# Shaping a minibinder against ribosomal protein uL14c

The site on uL14c, a large ribosomal subunit protein from Psilotum nudum, poses a mixed chemical problem. An exposed strand edge offers backbone hydrogen bonds, nonpolar side chains lie beside it, and both acidic and basic residues surround them. A binder has to cover the oily surface without leaving polar groups buried and unpaired.

Target sequence: MIQPQSYLKVTDNSGARKLMCIRILGTNNCKYANTGDTIIAVVKESVPNMPVKKSEIVRAVIVRTRKEMKRDNGIIIRFDDNAAVVINREGNLKGTRVHGPVDRELWKKNFTKIVSLAPEAF

Starting 66-residue minibinder: GIIMPILKGDNPIKIIIDFLDEGVRLTFEYQDLLDPSQTAKVEIFVSRKNPNIRQDTLDLLDKVIN

The two are predicted to dock like this:
């Protein structure tokens, strides 16, 4: 379950490697974030000489979660980590690639660019 | 289960197939490009109660094998 103080892996090439969730944007009284939700987070780890720096406050979209999900066809899907990609205020990706699989529900939530940059969506 | 390693890159580096009494579990493992010792896995379970179990399983495998 992703909530404030949860750690997330960054799965893009923005320079951020690890995030800590500060708050979940959107619906009031939501205790947990799911794939397709936007969070405000602090960068806990980063790659040197990249635009996104350690301790920077960023917006991120959750692309994987450890929470088990049941699809309409009855298939059950679960990722082994919680992961996100970094976005700007306009909602555009800061990275140019997404490494690893993403939740296909992102497509339904209009995150078509994220899905197109990932190797696969499930 | 069966382990079927495939080519590195953005494709899965490992596929595990577990044939269970209650269904088929597929595990696709992807490598982190910045830290090759790190991986991301997706587990997908197709229930034997699903009338399309064979085709849904084959479709998932076809999706990731290039």
């Amino acid at each position: 379950m992703i909530q404030p103080q949860s750690y997330l892996k960054v799965t893009d090439n923005s320079g951020a490697r690890k995030l800590m969730c500060i708050r979940i944007l959107g619906t009031n009284n939501c205790k947990y974030a799911n794939t397709g939700d936007t969070i405000i987070a602090v960068v806990k780890e980063s790659v040197p000489n990249m635009p996104v720096k350690k301790s920077e406050i960023v917006r991120a979209v959750i692309v994987r979660t450890r929470k088990e999900m049941k699809r309409d066809n009855g298939i059950i899907i679960r990722f082994d980590d919680n992961a996100a990609v970094v976005i700007n205020r306009e909602g555009n990706l800061k990275g140019t690639r997404v490494h690893g699989p993403v939740d296909r529900e992102l497509w339904k939530k209009n995150f078509t660019k994220i899905v197109s940059l990932a190797p696969e969506a499930f | 289960g069966i382990i079927m390693p495939i080519l590195k890159g953005d494709n899965p580096i490992k596929i595990i197939i577990d044939f269970l009494d209650e269904g088929v579990r597929l595990t696709f493992e992807y490598q982190d490009l910045l830290d090759p010792s790190q991986t991301a896995k997706v587990e997908i379970f197709v229930s034997r109660k699903n009338p399309n179990i064979r085709q849904d399983t084959l479709d998932l495998l076809d999706k990731v094998i290039n």

All structures and binding outcomes here are predictions, untested by experiment.

In the starting model, binder residues K41, E43 and F45 in strand 4 paired through their backbones with the target's D80, R78 and I76. The binder's F28, Y30, V42, I44, K63 and V64 gathered around the target's terminal F122. Each design was made from the current lead, initially this starting sequence, and compared with it.

## 1. F28W+D32N

This design was expected to bind about as well as the current lead. In strand 3, tryptophan rested against the target's F122 as phenylalanine had. In a loop, neutral N32 gave up the aspartate's salt bridge to the target's K9 and only grazed its H99. The binder's K8 and Y30 gained polar contacts with the target's E120, perhaps offsetting the losses. Neither substitution was kept.

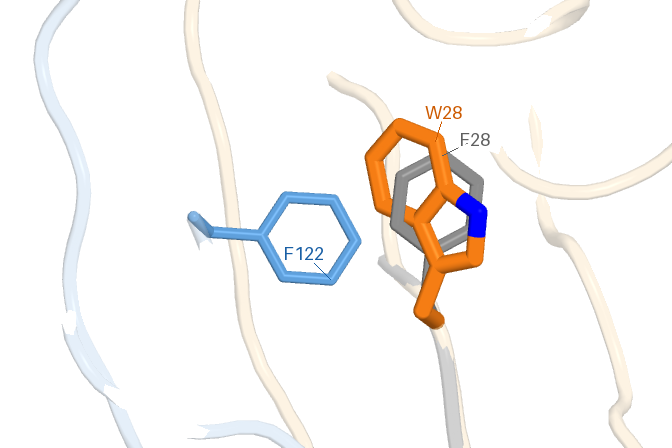
F28W beside the target's F122, with the old side chain in gray, the new one in orange and target residues in blue. Dashes in these pictures mark polar contacts in a single prediction; a bond that most other predictions lack is treated as absent in the text.

## 2. Y30F+A40E

The pair was predicted to make a far weaker binder and was dropped. No reliable bound structure emerged. Y30, in strand 3, had lain against the target's G100, P101, P119 and F122, while A40, in strand 4, sat near the target's D80 and D81. Glutamate may have been repelled by those acids, but the loss of the tyrosine hydroxyl could also have mattered.

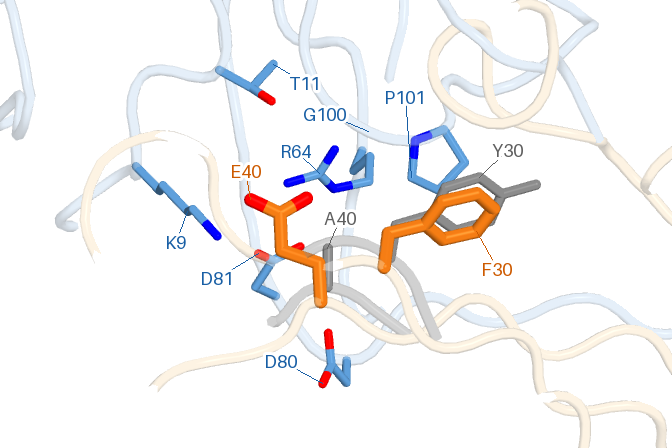
Y30F+A40E laid onto the earlier pose, with the target's K9, R64, D80, D81 and P101.

## 3. V42W+E43I

Predicted binding was essentially unchanged, so the current lead stayed. In strand 4, tryptophan preserved the valine's contacts with the target's F79 and F122 and also reached its P101, although the binder's Y30 lost touch with F122. I43 kept the backbone pairing with the target's R78, which needs no particular side chain. Extra bulk seemed to redistribute contacts without improving the fit.

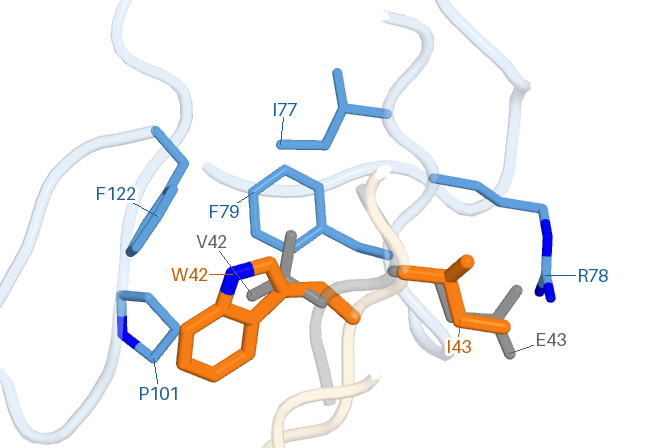
V42W+E43I beside the target's I77, R78, F79, P101 and F122.

## 4. K41I+V64K

A weaker binder was expected from these substitutions, and both were discarded. I41 retained the lysine's strand contacts with the target's D80. In the helix, K64 still touched the target's F122, as valine had, and added a salt bridge to its E120. However, the binder's neighboring K63 lost its hold on the target's A121 backbone and F122. That disturbance may have outweighed the new ion pair, though neither substitution was tested alone.

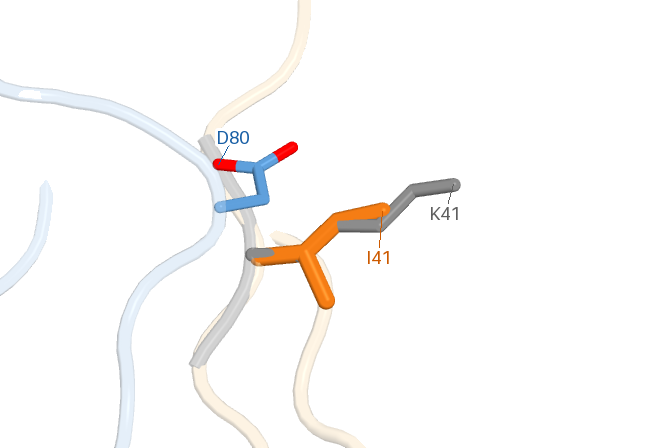
K41I next to the target's D80.

## 5. L33Y+I44S

This design was expected to be a much weaker binder, and its placement on the target was too uncertain to interpret. Loop residue L33 had touched the target's H99, and I44, in strand 4, had nestled against its I77 and F122. A small, polar serine would plausibly leave that oily patch poorly filled, although the tyrosine may share the blame. The current lead was retained.

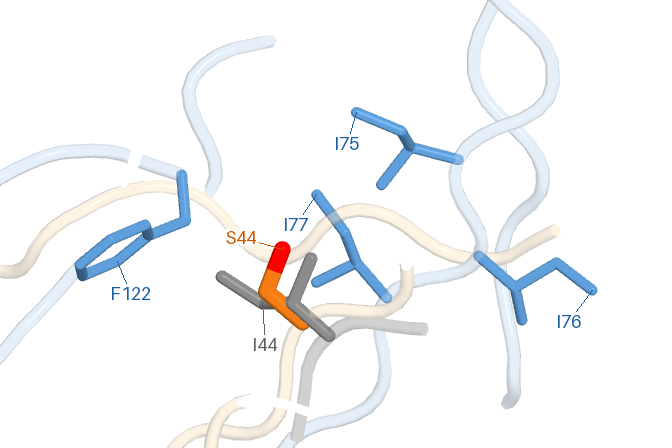
I44S laid onto the earlier pose, among the target's I75, I76, I77 and F122.

## 6. K41R+V42Y

Predicted binding fell sharply, and the pair was set aside. The model offered no dependable complex. In the current lead, these strand 4 positions had contacted the target's D80 (from K41) and its F79 and F122 (from V42). Since tryptophan had been accommodated at 42, size alone seemed an unlikely explanation. A tyrosine hydroxyl stranded among nonpolar groups was one possibility.

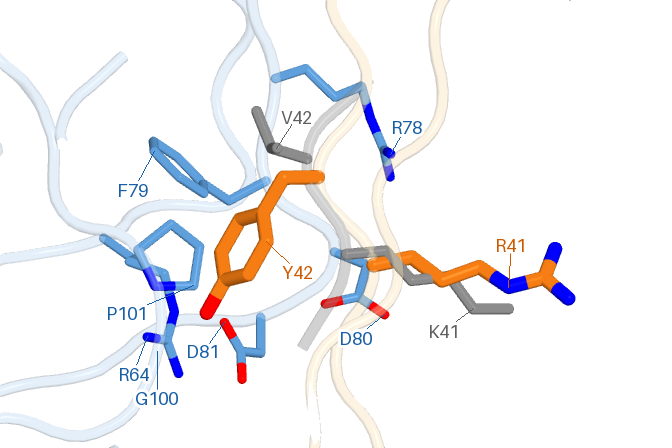
K41R+V42Y laid onto the earlier pose, near the target's R78, F79, D80 and P101.

## 7. A40V

Valine left the expected binding about level and was not adopted. Where alanine had only brushed the target, V40 made firmer contact with the target's R64 and D81, while the binder's Y30 slipped away from the target's P119. This strand position apparently had room for a little more uncharged bulk.

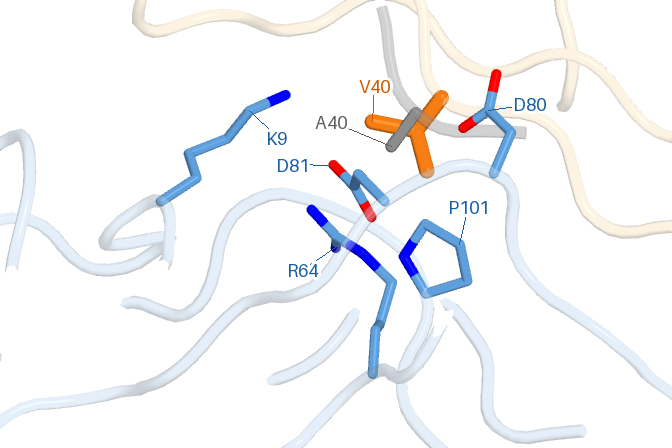
A40V among the target's K9, R64, D80, D81 and P101.

## 8. V64E

This single substitution was expected to give a far weaker binder and was abandoned. The helix lost valine's contact with the target's F122, and the new carboxylate sat close to the target's E120. The binder's K63 also let go of F122. Lost nonpolar contact and repulsion between like charges probably acted together.

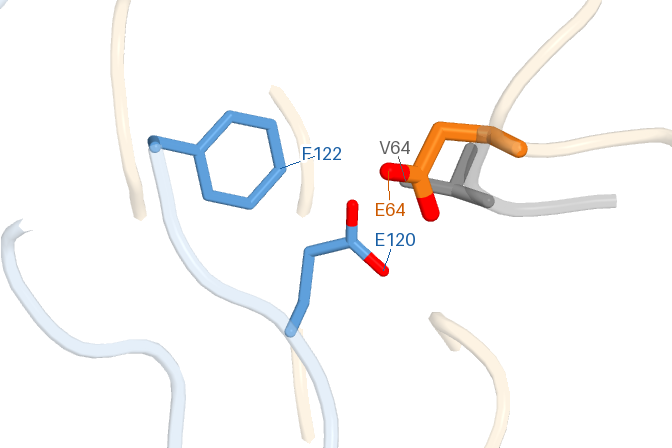
V64E beside the target's E120 and F122.

## 9. K41R

On its own, arginine made no appreciable difference to predicted binding, and the current lead stood. It reproduced the lysine's backbone hydrogen bonds and close contact with the target's D80. This pointed to V42Y, alone or in combination with arginine, as the source of the loss in design 6.

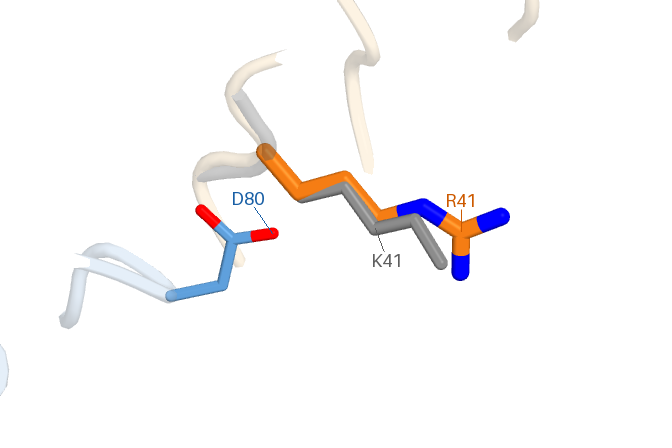
K41R next to the target's D80.

## 10. E43D

The shorter acid was predicted to bind much like the current lead and was not kept. Aspartate maintained the backbone pairing with the target's R78, just as glutamate and isoleucine had. Position 43 appeared to contribute mainly through its main chain.

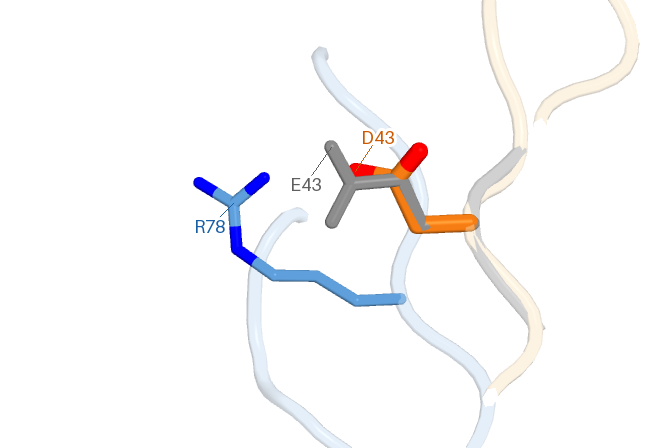
E43D next to the target's R78.

## 11. P5T+I53L

This design was expected to be a far stronger binder and became the current lead. Neither position 5, in strand 1, nor position 53, in the helix, touched the target consistently before or after. Elsewhere, the binder's K8 replaced its K63 as the salt-bridge partner of the target's E120, and the binder's Y30 also reached E120. The binder's N50 gained a hydrogen bond to the backbone of the target's N73.

These shifts did not clearly explain so large a gain. Proline lacks a backbone NH and often disrupts strands, whereas threonine suits them, and leucine generally favors helices more than isoleucine does. A better-organized binder fold is therefore a reasonable inference, but neither substitution can be credited separately.

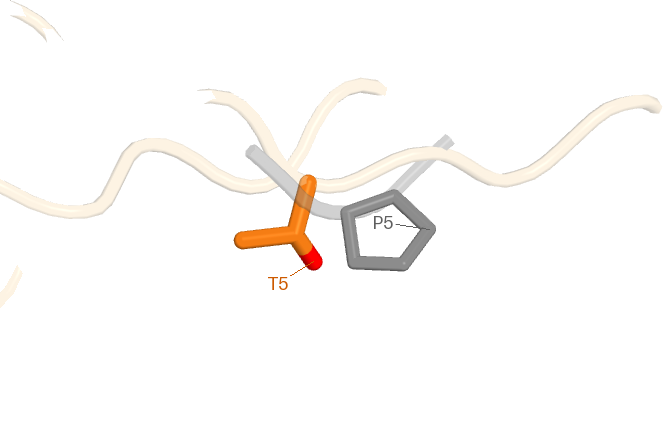
P5T, with no target residue close enough to be drawn.

## 12. L33T+I44F

Expected binding held steady, and the pair was not carried forward. T33 only skimmed the target's H99, which leucine had touched more fully. F44 covered the same target residues as isoleucine: I75, I77 and F122. The tolerance of another large hydrophobe supported the idea that serine had been too small or too polar here.

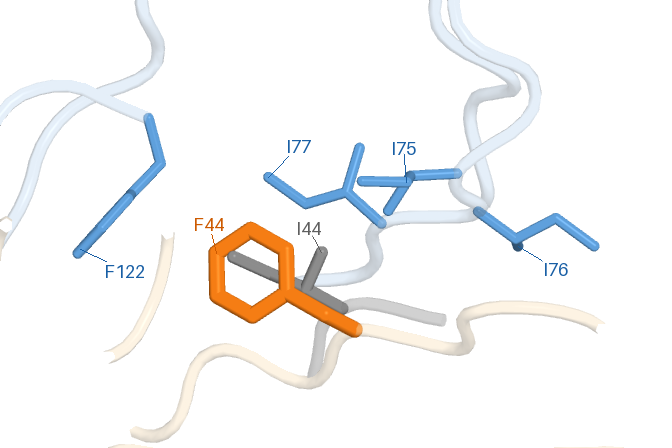
I44F among the target's I75, I76, I77 and F122.

## 13. L33Q+K63L

The prediction was again for similar binding, leaving the current lead in place. Q33 kept the loop against the target's H99 and added a hydrogen bond to it. In the helix, L63 traded the lysine's hydrogen bond to the target's A121 backbone for contact with its E120 and F122. Either the exchanges were minor or they canceled out.

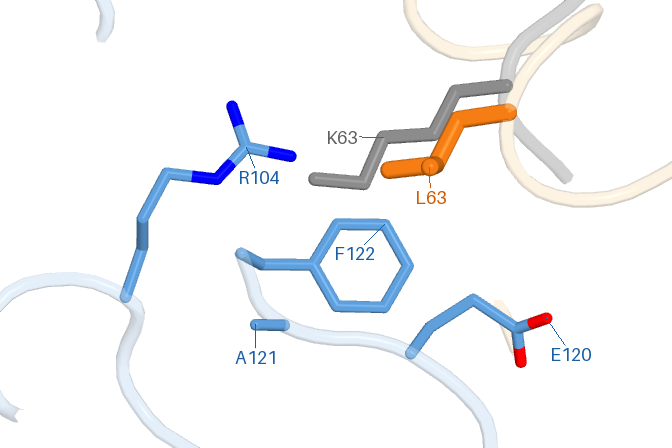
K63L near the target's R104, E120, A121 and F122.

## 14. D35E+A40H

These substitutions were expected to yield a weaker binder and were dropped. Loop residue D35 had lightly touched the target's R17, whereas E35 found no lasting partner. H40 leaned onto the target's G100 and P101, and the binder's K8, Y30 and K63 lost contacts with the target's E120, P119 and A121, respectively. The ring may have been too bulky for a spot that accepted valine, though its effect was not isolated.

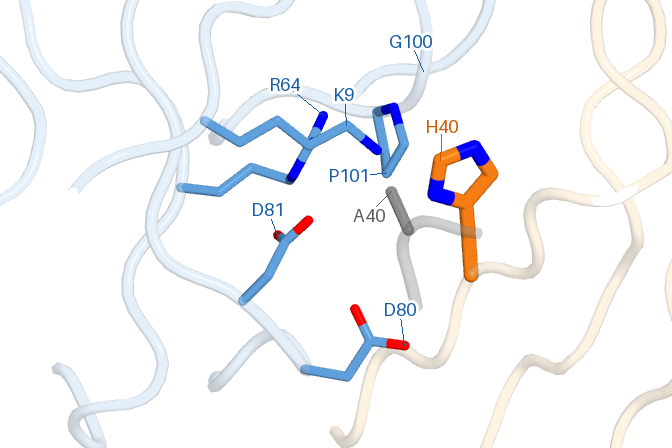
A40H among the target's R64, D80, D81, G100 and P101.

## 15. V46L

Leucine was predicted to be neither stronger nor weaker in binding, so valine stayed. Both side chains met the target's I75 from strand 4, suggesting that either aliphatic shape would serve. The binder's N50 lost its hydrogen bond to the target's N73 without evident cost.

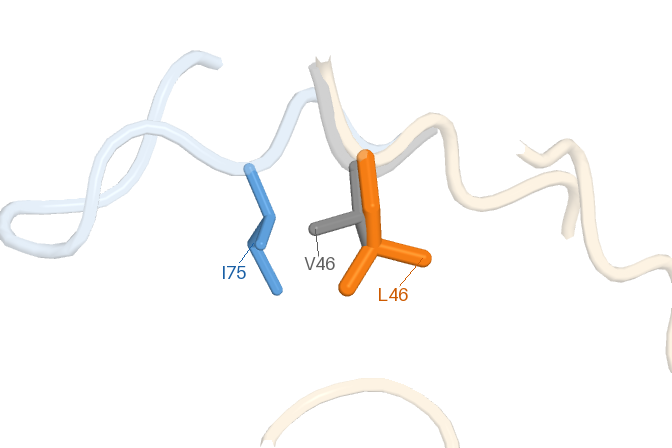
V46L against the target's I75.

## 16. V64Y

A much weaker binder was expected, and tyrosine was discarded. Y64 lay against the target's E120 instead of its F122, and the binder's K63 lost its hydrogen bond to the target's A121. Tyrosine carries no charge, so repulsion could not be the general explanation at this helix position. Lysine, glutamate and tyrosine were all longer and more polar than valine, and each seemed to disturb a close fit around F122.

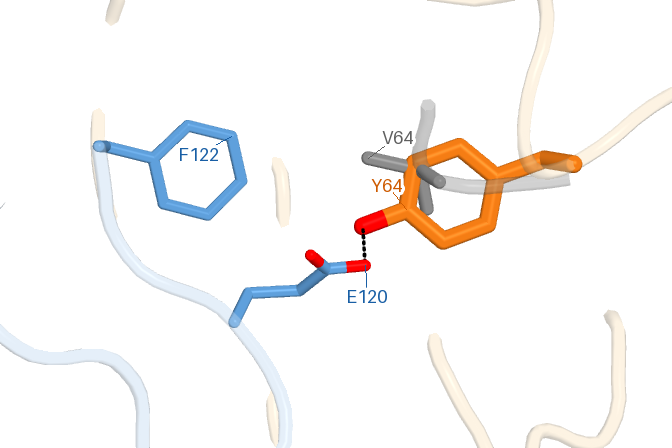
V64Y beside the target's E120 and F122.

## 17. L34K

This design was expected to be a stronger binder and took over as the current lead. In the preceding model, loop residue L34 had touched the target's H99, while K34 lay along the target's R97. The binder's D32 gained a salt bridge with R97 and contact with H99, and the binder's N11 reached the target's P119. Lysine and arginine are both positive, so direct attraction could not explain the gain. More likely, the loop settled into an arrangement that served its neighbors better.

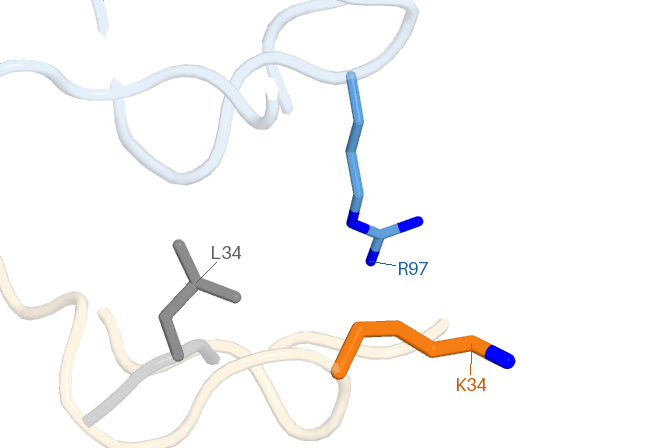
L34K beside the target's R97, with the old binder laid onto the new pose.

## 18. T39V+K63M

Predicted binding stayed comparable, and neither substitution was kept. V39, in strand 4, preserved the backbone hydrogen bond to the target's K9. M63 touched the target's F122 but surrendered the lysine's salt bridge to its E120 and hydrogen bond to its A121. The binder's Y30 gained a hydrogen bond to E120, possibly compensating.

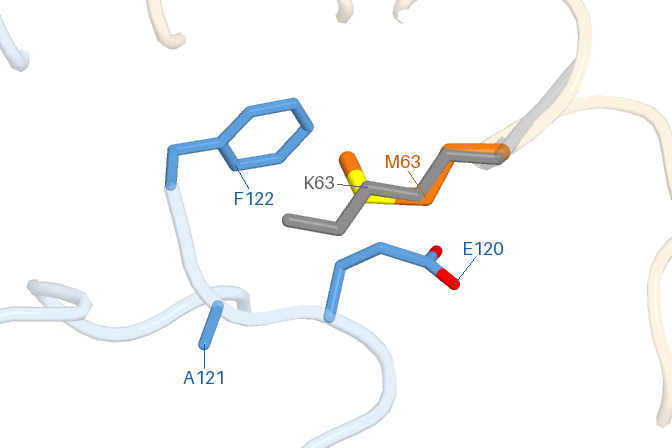
K63M near the target's E120, A121 and F122.

## The resulting design

The best design overall was design 17, carrying P5T+I53L+L34K. It was expected to be a far stronger binder than the starting sequence, and its interface was modelled with confidence.

Final sequence: GIIMTILKGDNPIKIIIDFLDEGVRLTFEYQDLKDPSQTAKVEIFVSRKNPNLRQDTLDLLDKVIN

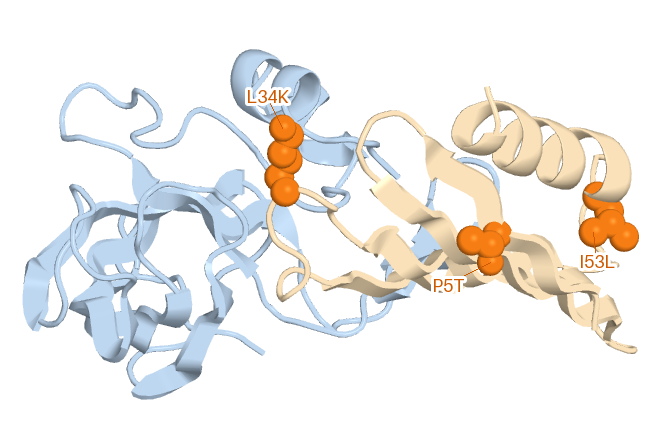
The whole final complex, with the target in pale blue, the binder in pale orange and the side chains that differ from the start as orange spheres.

## What this target wants

The predictions favor a binder strand that pairs with the target's I76, R78 and D80 through positions 45, 43 and 41. These bonds use the backbone, and conservative side-chain changes at 41 and 43 were tolerated.

They also favor a nonpolar cradle for the target's F122, built from aromatics at binder positions 28 and 30 and hydrophobes at 42, 44 and 64, with an aliphatic residue at 46 covering the target's I75. Larger rings were accepted at 28, 42 and 44 without benefit. Position 64 was the most clearly restricted: keep the compact valine and avoid long polar or charged replacements. Serine at 44 and tyrosine at 42 are also suspect, as are glutamate and histidine at 40, where a small, uncharged residue suited the site. Each of those four was tested only in a pair.

At the rim, the favored arrangement sets the binder's K8 and K63 against the target's E120, its D10 and D32 against the target's R97, and lysine at loop position 34. Individual salt bridges often appeared exchangeable, and adding one did not guarantee a gain. Away from the interface, the predictions favor T5 together with L53, probably because they support the fold that holds the contacting residues in place.